# Editing a nanobody against a bacterial DUF2283 protein

The nanobody covered a patch of β-strands and adjoining loops on a bacterial DUF2283 domain-containing protein, a surface that mixes aromatic, aliphatic and acidic side chains. All structures and outcomes here came from computational prediction, not measurement, and real binding may differ.

Target sequence: MKIIYYSEDDIIYIDLQDKPSMESEEVSPGIVIDFDENGVPVGIEISNASQKVRFKDLEIINLPISDFIFKKAA

Starting nanobody: QVQLVESGGGLVRPGGSLRLSCAASGSTSSIFRMGWYRQAPGKQRELVARISDGGAPYYADSVKGRFTISRDNAKNAVYLQMNSLKPEDTAVYYCNALTTGDDAGEYWGQGTQVTVSS

A model of the two together, with the target as the first chain:
Amino acid sequence: MKIIYYSEDDIIYIDLQDKPSMESEEVSPGIVIDFDENGVPVGIEISNASQKVRFKDLEIINLPISDFIFKKAA
Amino acid sequence: QVQLVESGGGLVRPGGSLRLSCAASGSTSSIFRMGWYRQAPGKQRELVARISDGGAPYYADSVKGRFTISRDNAKNAVYLQMNSLKPEDTAVYYCNALTTGDDAGEYWGQGTQVTVSS
């Protein structure tokens, strides 16, 4: 799972599956879910993200991951 | 790794129409959003419209009902149909693409001028 911030657009994208999106739905203003061909969510877009999300801290609790990678945007 | 080329700008009378095109090349398989921003002289760049891979559009309030964004995934292209143009729509229009993967980033075209004048 990748969490990406696009600072010029003020968008958070959560890449859930590393798969192409085949369909998308805006479920509320500025929140779009991307789906594969089977209706499985593959990504989440949060527009105007700085108005919806506090960027001070990121807490990850009980997530069963084996590795953590922190990168600056290219 | 993504290059964007806009076209279709020009001079049009108030109430007229224009269709902008943006073609993407390079590492296009990682593009998950494309869209249009605009910037008038002395103003900040503002979102006009954005479209997902799956075709979900988003519009600024100032253009809703007048502008239509569409996407051709086979051509890696996005289009902006601009109807009922007003002098306030005069700006440089920039194509934008957002990518995921190892080259995640924000990519911009050089812009195309749209002028709405009597």
């Amino acid at each position: 799972m990748k969490i990406i911030y696009y600072s010029e657009d003020d968008i958070i994208y959560i890449d859930l599956q590393d798969k192409p999106s085949m369909e998308s739905e805006e479920v509320s203003p500025g929140i779009v879910i991307d789906f594969d061909e089977n209706g499985v969510p593959v990504g989440i877009e949060i527009s105007n993200a700085s108005q919806k999300v506090r960027f001070k801290d990121l807490e990850i609790i009980n997530l069963p991951i084996s590795d953590f990678i922190f990168k600056k945007a290219a | 790794q993504v290059q964007l080329v806009e076209s279709g700008g020009g001079l049009v009378r108030p109430g007229g129409s224009l269709r902008l095109s943006c073609a993407a090349s390079g590492s296009t398989s990682s593009i998950f959003r494309m869209g249009w921003y605009r910037q008038a002289p002395g103003k900040q760049r503002e979102l006009v419209a954005r479209i997902s891979d799956g075709g979900a559009p988003y519009y600024a309030d100032s253009v809703k009902g007048r502008f239509t964004i569409s996407r051709d995934n086979a051509k890696n292209a996005v289009y902006l149909q601009m109807n009922s143009l007003k002098p306030e729509d005069t700006a440089v229009y920039y194509c934008n693409a957002l990518t995921t993967g190892d080259d995640a980033g924000e990519y911009w075209g050089q812009g195309t001028q749209v002028t709405v004048s009597s």

Numbering runs sequentially along each chain, without an antibody scheme. Edited residues belong to the binder, and the residues they touch belong to the target. Each step was compared with the working design, the best so far.

## Step 1: CDR2

The edits were Asp53 to Ser, Gly54 to Leu and Tyr58 to Phe. Gly54's backbone had hydrogen-bonded to Ser24, while Asp53 grazed Ser21 and Tyr58 grazed Glu26, Gly30 and Asn48.

The set was a large loss for predicted binding and was dropped. No reliable pose emerged. Leucine may have crowded a close backbone approach, though no edit was isolated.

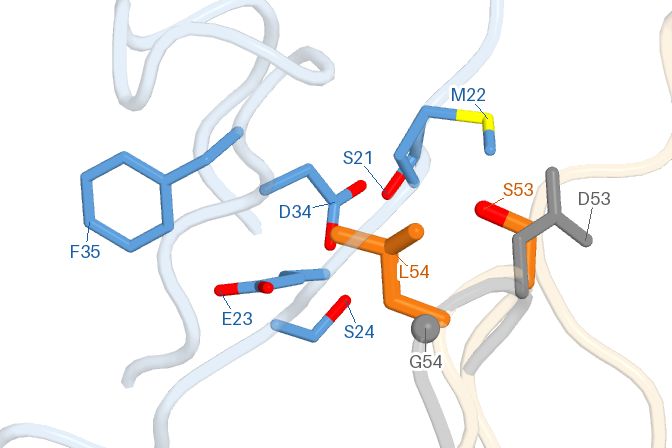
Gly54 to Leu and Asp53 to Ser overlaid on the earlier pose near target Ser21 to Ser24, with old side chains gray, new ones orange and target residues blue. The close-ups each come from a single predicted structure, whose polar contacts are dashed; a bond that most other predictions lack is treated as absent in the text.

## Step 2: CDR1 and CDR3

This step changed Arg33 to Lys, Leu98 to Pro and Gly101 to Arg. Arg33 had formed salt bridges with Asp34 and Glu45, Leu98 lay against Tyr6, and Gly101 brushed Lys2.

The edits left a much weaker predicted binder and were discarded. The complex could not be placed with confidence. Proline, which lacks a backbone NH, may have distorted the start of CDR3.

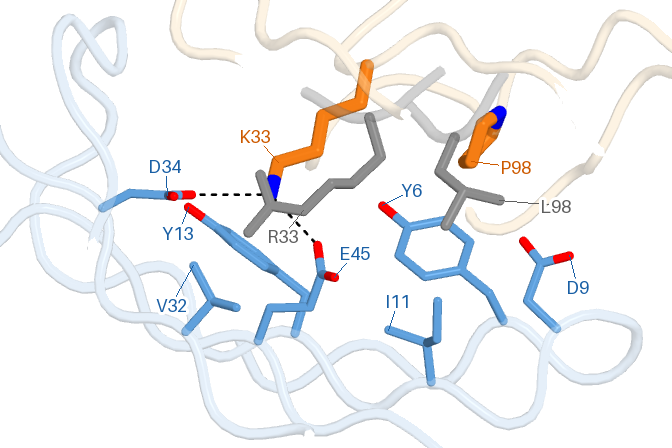
Arg33 to Lys and Leu98 to Pro near target Tyr6, Asp34 and Glu45.

## Step 3: CDR2 and CDR3

The edits were Arg50 to Gly and Gly105 to Arg. Arg50 had rested on Ile11, paired with Glu45 and hydrogen-bonded to Ser47. Gly105 skimmed Tyr6.

In this mutant, predicted binding was roughly preserved, and the working design stayed as it was. Gly50 made no lasting contact, and Arg105 only skimmed Tyr6. The binder's Arg33 let go of Asp34 and took over Ile11 and Ser47, perhaps compensating for the missing arginine.

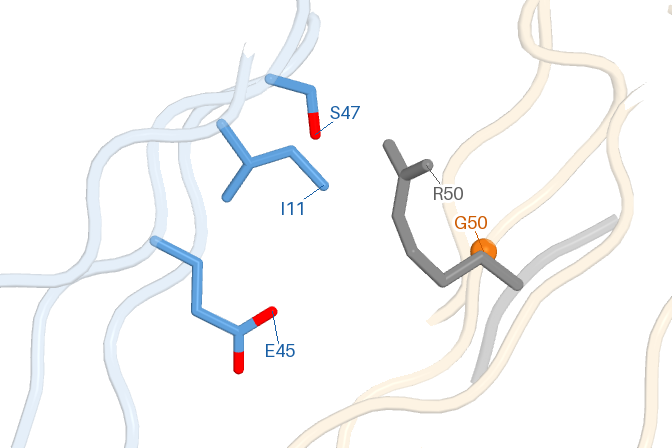
Arg50 to Gly near target Ile11, Glu45 and Ser47.

## Step 4: CDR2 and CDR3

This step changed Ala56 to Gly, Tyr58 to Ile and Glu106 to Ser. Ala56 had leaned on Ser24, and Tyr58 made only glancing contacts. Glu106 lay against Tyr6 and hydrogen-bonded to the backbone from Ser7 to Asp9, close to the like charges of Glu8 and Asp9.

The set was a gain for predicted binding and became the working design. Gly56's backbone bonded to Ser24, Ile58 settled on Ser24, Glu25 and Val32, and Ser106 hydrogen-bonded to Asp9. The binder's Gly54 also paired backbones with Ser21, and its Arg50 reached Asp34. Closer CDR2 packing and less charge repulsion plausibly both helped.

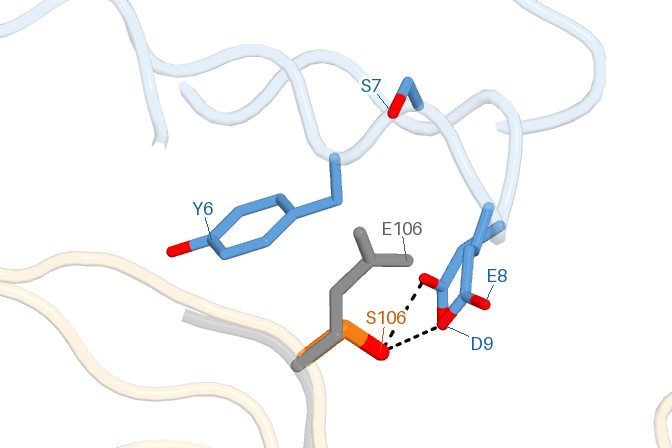
Glu106 to Ser beside target Tyr6, Ser7, Glu8 and Asp9.

## Step 5: CDR2 and CDR3

The edits were Gly56 to Asn, Gly101 to Met and Ser106 to Thr. Gly56 and Ser106 had hydrogen-bonded to Ser24 and Asp9 respectively, and Gly101 brushed Lys2.

They left a weaker predicted binder and were dropped. Thr106 kept the Asp9 bond, and Met101 found no steady partner. Asn56 pressed against Ser24 while the binder's Gly54 lost its bond to Ser21, suggesting that the added side chain displaced CDR2.

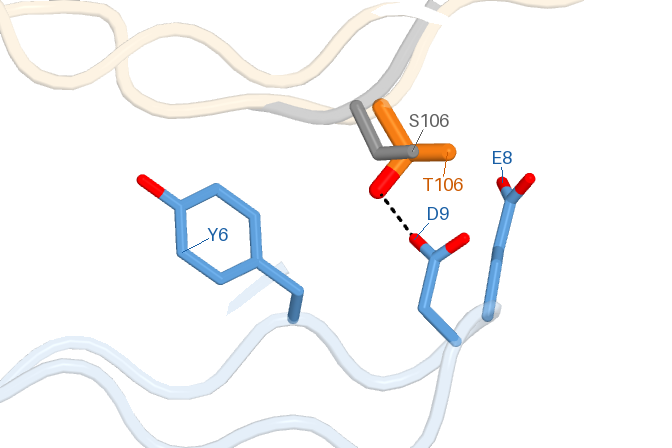
Ser106 to Thr near target Tyr6, Glu8 and Asp9.

## Step 6: All three CDRs

This step changed Phe32 to Tyr, Asp53 to Val and Asp102 to Arg. Phe32 had rested on Tyr6 and Tyr13, Asp53 touched Pro20 and bonded to Ser21's backbone, and Asp102 formed a salt bridge with Lys71.

Predicted binding was diminished, and the mutant was set aside. Tyr32 added a hydrogen bond to Glu45, but Val53 and Arg102 merely grazed Ser21 and Lys71. Losing the polar contacts of both aspartates probably outweighed the new bond.

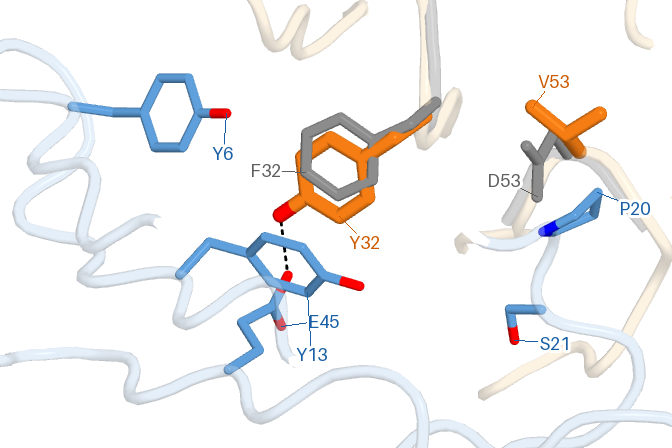
Phe32 to Tyr and Asp53 to Val near target Tyr6, Tyr13, Pro20, Ser21 and Glu45.

## Step 7: CDR3

The edits were Thr100 to Asn and Asp103 to Glu. Thr100 had lain against Ile4, and Asp103 had no steady partner.

The pair was a gain for predicted binding and was carried forward. Asn100 only brushed Ile4, Tyr6 and Asp15, and Glu103 remained free. The contacts did not explain the gain.

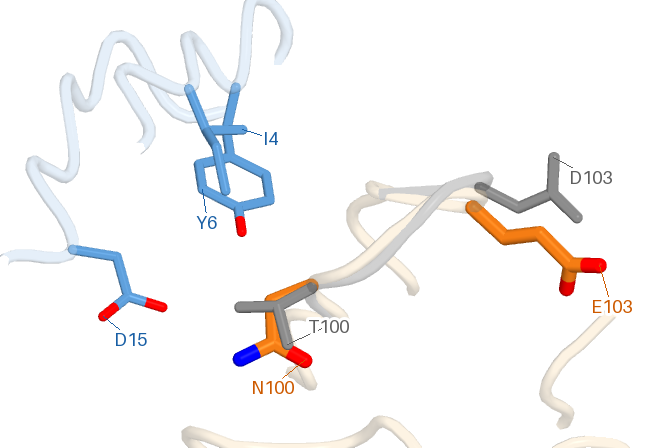
Thr100 to Asn and Asp103 to Glu, with target Ile4, Tyr6 and Asp15.

## Step 8: CDR3

This step changed Leu98 to Tyr and Gly105 to Trp. Leu98 had sat on Tyr6, which Gly105 skimmed.

The edits left a weaker predicted binder and were discarded. Tyr98 kept Tyr6 and hydrogen-bonded to Asp9, and Trp105 reached Ala73. However, the binder's Phe32 came off Tyr6 and its Gly55 lost a backbone bond to Ser21. The added bulk may have shifted the pose.

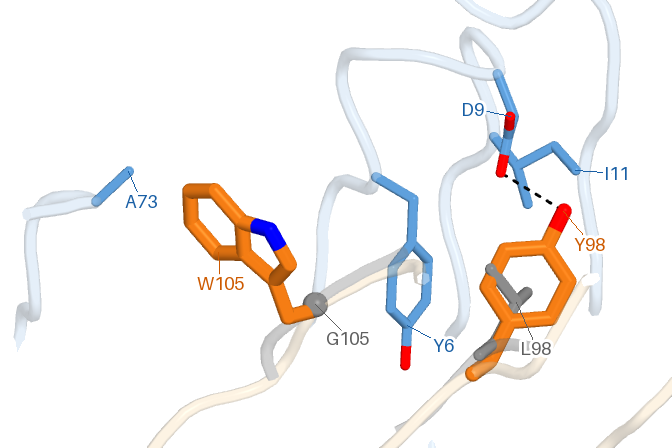
Leu98 to Tyr and Gly105 to Trp near target Tyr6, Asp9, Ile11 and Ala73.

## Step 9: CDR1 and CDR2

The edits were Arg33 to Gln, Gly54 to Ala and Ile58 to Val. Arg33 had paired with Glu45, Gly54 shared a backbone bond with Ser21, and Ile58 covered Ser24, Glu25 and Val32.

Predicted binding was sharply diminished, and the mutant was dropped. Gln33 hardly engaged, Val58 lay on Glu26 and Val32, and Ala54 met Met22 instead of bonding to Ser21. The binder's Arg50 lost Ser24 and Asp34. Even a methyl group at position 54 may have unseated CDR2.

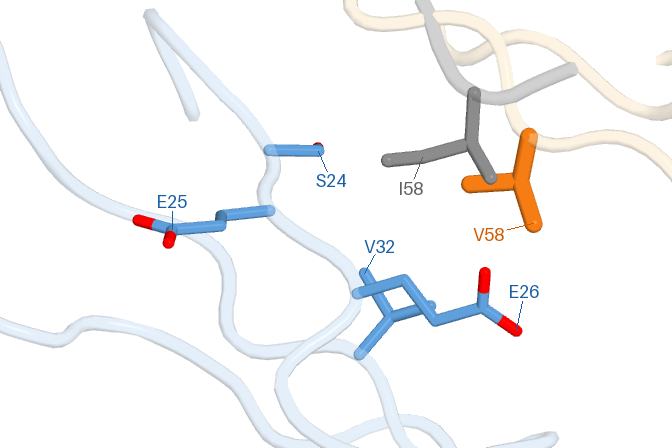
Ile58 to Val near target Ser24, Glu25, Glu26 and Val32.

## Step 10: CDR2 and CDR3

This step changed Gly55 to His and Gly101 to Asp. Gly55 had paired backbones with Ser21, and Gly101 brushed Lys2.

The pair was a large loss for predicted binding and was not kept. Asp101 still only brushed Lys2. His55 leaned on Met22 without the Ser21 bond, and the binder's Asp53 left Pro20. This turn probably needed glycine's small size or backbone freedom.

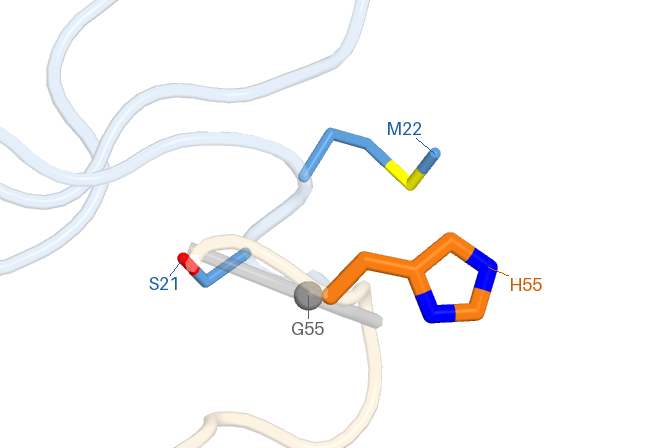
Gly55 to His beside target Ser21 and Met22.

## Step 11: CDR2

The edits were Gly54 to Leu and Gly56 to Val. These glycines had made backbone hydrogen bonds, Gly54 to Ser21 and Gly56 to Met22 and Ser24.

They left a weaker predicted binder and were discarded. Leu54 lay along Ser21, Met22 and Glu23, and Val56 on Ser24, but the backbone bonds vanished. Side-chain packing seemed a poor substitute for backbone pairing.

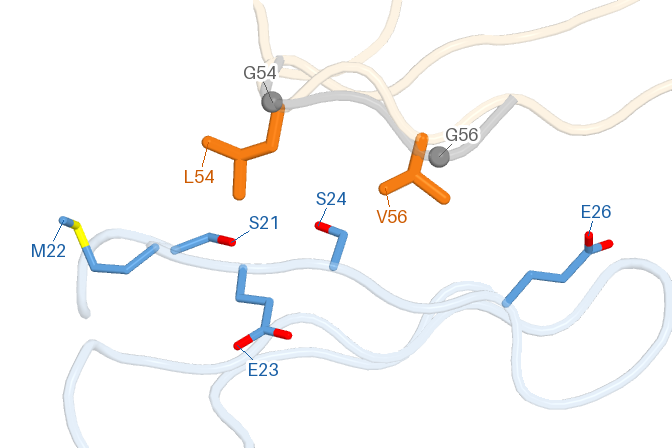
Gly54 to Leu and Gly56 to Val near target Ser21 to Ser24, with the old binder overlaid on the new pose.

## Step 12: CDR2 and CDR3

This step changed Arg50 to Tyr and Ser106 to Lys. Arg50 had bonded to Ser24 and formed salt bridges with Asp34 and Glu45. Ser106 bonded to Asp9.

Predicted binding was greatly diminished, and the mutant was set aside. No dependable pose was found. Since glycine had been tolerated at position 50, tyrosine's bulk may have mattered beyond the lost charge, though Lys106 could also have been responsible.

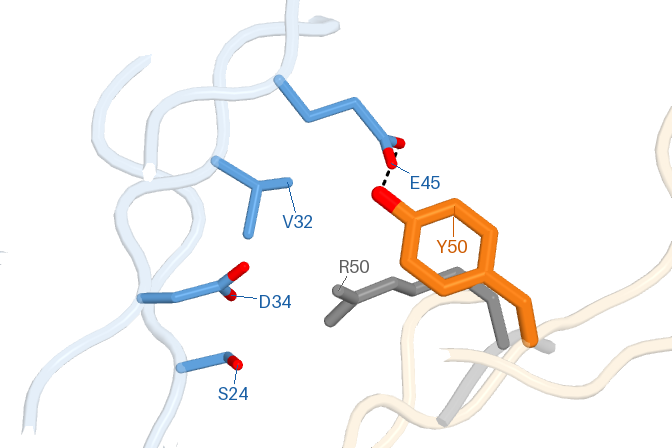
Arg50 to Tyr near target Ser24, Val32, Asp34 and Glu45.

## Step 13: CDR3

The edits were Leu98 to Tyr, Ala104 to Met and Gly105 to Met. Leu98 had rested on Tyr6 and Ala104 on Ile4, while Gly105 skimmed Tyr6.

The set was a large loss for predicted binding and was dropped. Tyr98 spread over Tyr6, Asp9 and Ile11, and the methionines kept their predecessors' contacts. These contacts did not account for the loss, although Tyr98 had also featured in step 8.

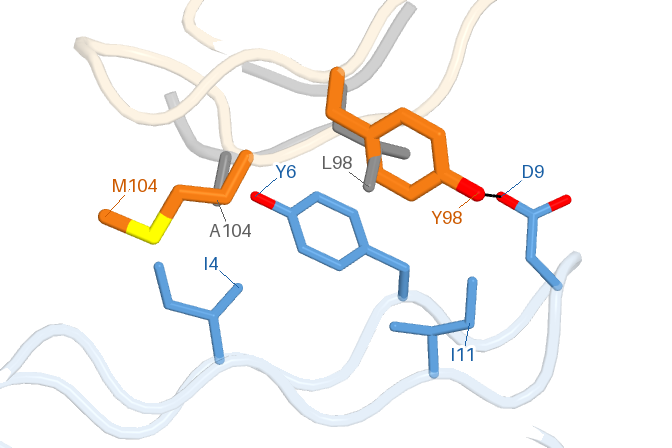
Leu98 to Tyr and Ala104 to Met near target Ile4, Tyr6, Asp9 and Ile11.

## Step 14: CDR3

This step changed Gly101 to Ile, Asp102 to Glu and Ser106 to Asp. Gly101 had brushed Lys2, Asp102 paired with Lys71, and Ser106 bonded to Asp9.

The edits left a weaker predicted binder and were not kept. Ile101 and Glu102 had no steady partners. Asp106 bonded to the backbone of Glu8 and Asp9 but put negative charge beside Asp9 again. That repulsion and the lost salt bridge were likely costs.

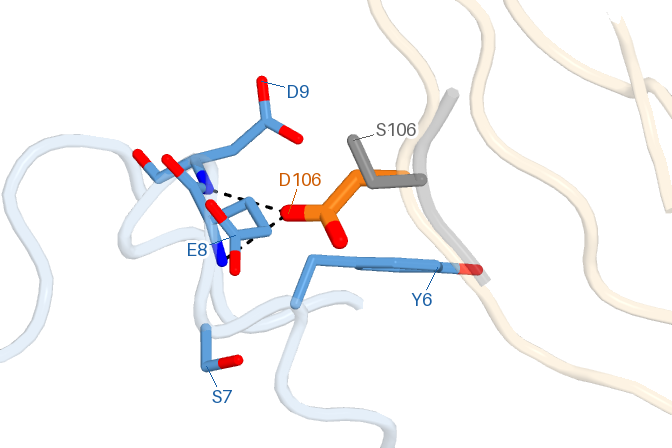
Ser106 to Asp beside target Tyr6, Ser7, Glu8 and Asp9.

## Step 15: All three CDRs

The edits were Arg33 to Pro, Arg50 to Tyr and Gly105 to Pro. Both arginines had paired with Glu45, Arg50 also held Asp34 and Ser24, and Gly105 skimmed Tyr6.

Predicted binding was severely diminished, and the mutant was discarded. No credible pose formed. Neither arginine remained to balance the target's acids, and the prolines may have strained the backbone.

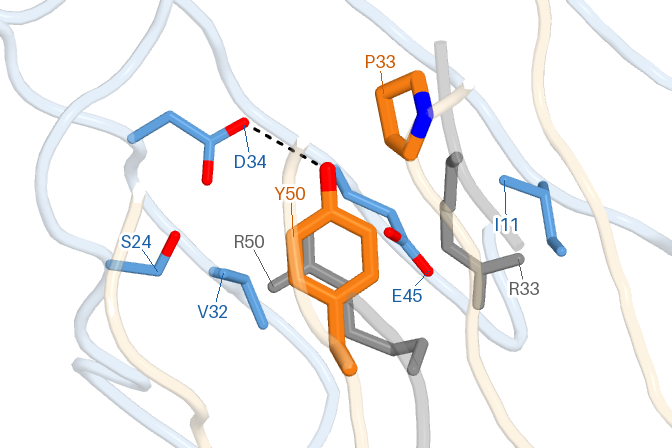
Arg50 to Tyr and Arg33 to Pro near target Ile11, Asp34 and Glu45.

## Step 16: All three CDRs

This step changed Arg33 to Ile, Pro57 to Thr and Ala104 to Pro. Arg33 had paired with Glu45, Pro57 had no steady partner, and Ala104 rested on Ile4.

The set was a gain for predicted binding and became the working design. Ile33 lay against Tyr13, Pro104 covered both Ile4 and Tyr6, and Thr57 grazed Ser24. The binder's Ser52 and Trp108 gained hydrogen bonds to Ser21 and Asp9 respectively, though its Phe32 left Tyr6 and its Gly56 left Ser24. With Arg50 still holding Glu45, hydrophobic packing may have been worth more than another salt bridge.

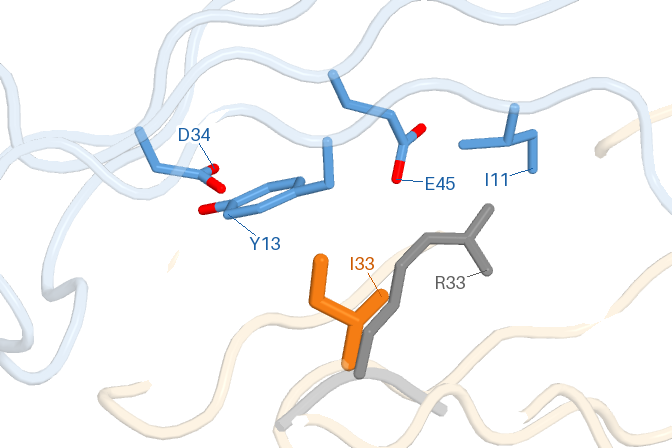
Arg33 to Ile near target Ile11, Tyr13, Asp34 and Glu45.

## Step 17: CDR2 and CDR3

The edits were Gly54 to Glu, Ile58 to Val and Pro104 to Lys. Gly54 had paired backbones with Ser21, Ile58 covered Ser24 to Glu26 and Val32, and Pro104 lay on Ile4 and Tyr6.

They left a much weaker predicted binder and were dropped. Glu54 leaned on Pro20 and Met22, Val58 lost Glu25, and Lys104 formed a salt bridge with Glu8. That bridge apparently could not repay the lost backbone bond and hydrophobic packing.

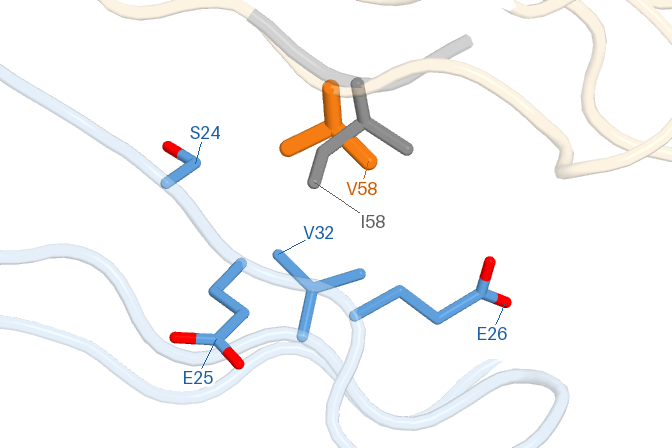
Ile58 to Val against target Ser24, Glu25, Glu26 and Val32.

## The resulting design

The best design came from step 16 and also carried the edits of steps 4 and 7. Its predicted binding was far better than that of the start, and its interface was modelled with confidence.

Final nanobody: QVQLVESGGGLVRPGGSLRLSCAASGSTSSIFIMGWYRQAPGKQRELVARISDGGGTIYADSVKGRFTISRDNAKNAVYLQMNSLKPEDTAVYYCNALTNGDEPGSYWGQGTQVTVSS

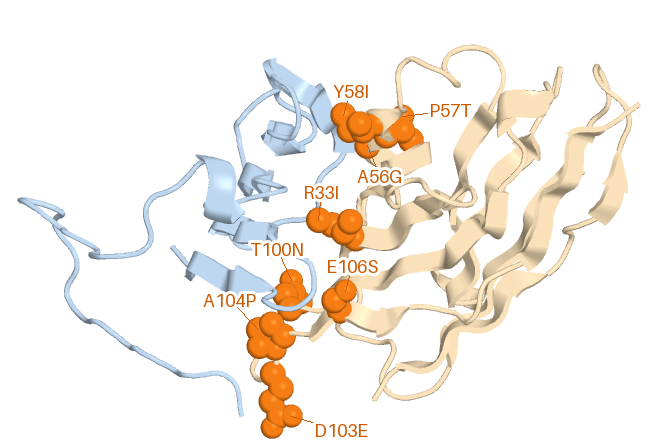
The final complex, with the target pale blue, the binder pale orange and side chains that differ from the start as orange spheres.

## What the predictions favored

Edits always came in groups, so preferences at single positions remain inferences. Along the target's Pro20 to Glu26 stretch, the predictions favored backbone pairing through binder glycines 54, 55 and 56, and every variant that replaced one fared worse. Small polar Ser52 and Asp53 supported them at target Ser21, and Ile58 covered target Val32 and the adjacent strand.

The target's hydrophobic residues suited nonpolar binder side chains, with Phe32 and Ile33 on Tyr13, Leu98 on Tyr6, and Pro104 across Ile4 and Tyr6. The binder's Thr99 added a backbone bond to Tyr6.

Among polar contacts, the predictions favored binder Arg50 facing target Asp34 and Glu45, binder Asp102 facing target Lys71, and binder Ser106 and Trp108 bonding to target Asp9. They disfavored side chains in the binder's glycine turn, tyrosine at positions 50 or 98, and an acid at position 106 beside the target's Glu8 and Asp9.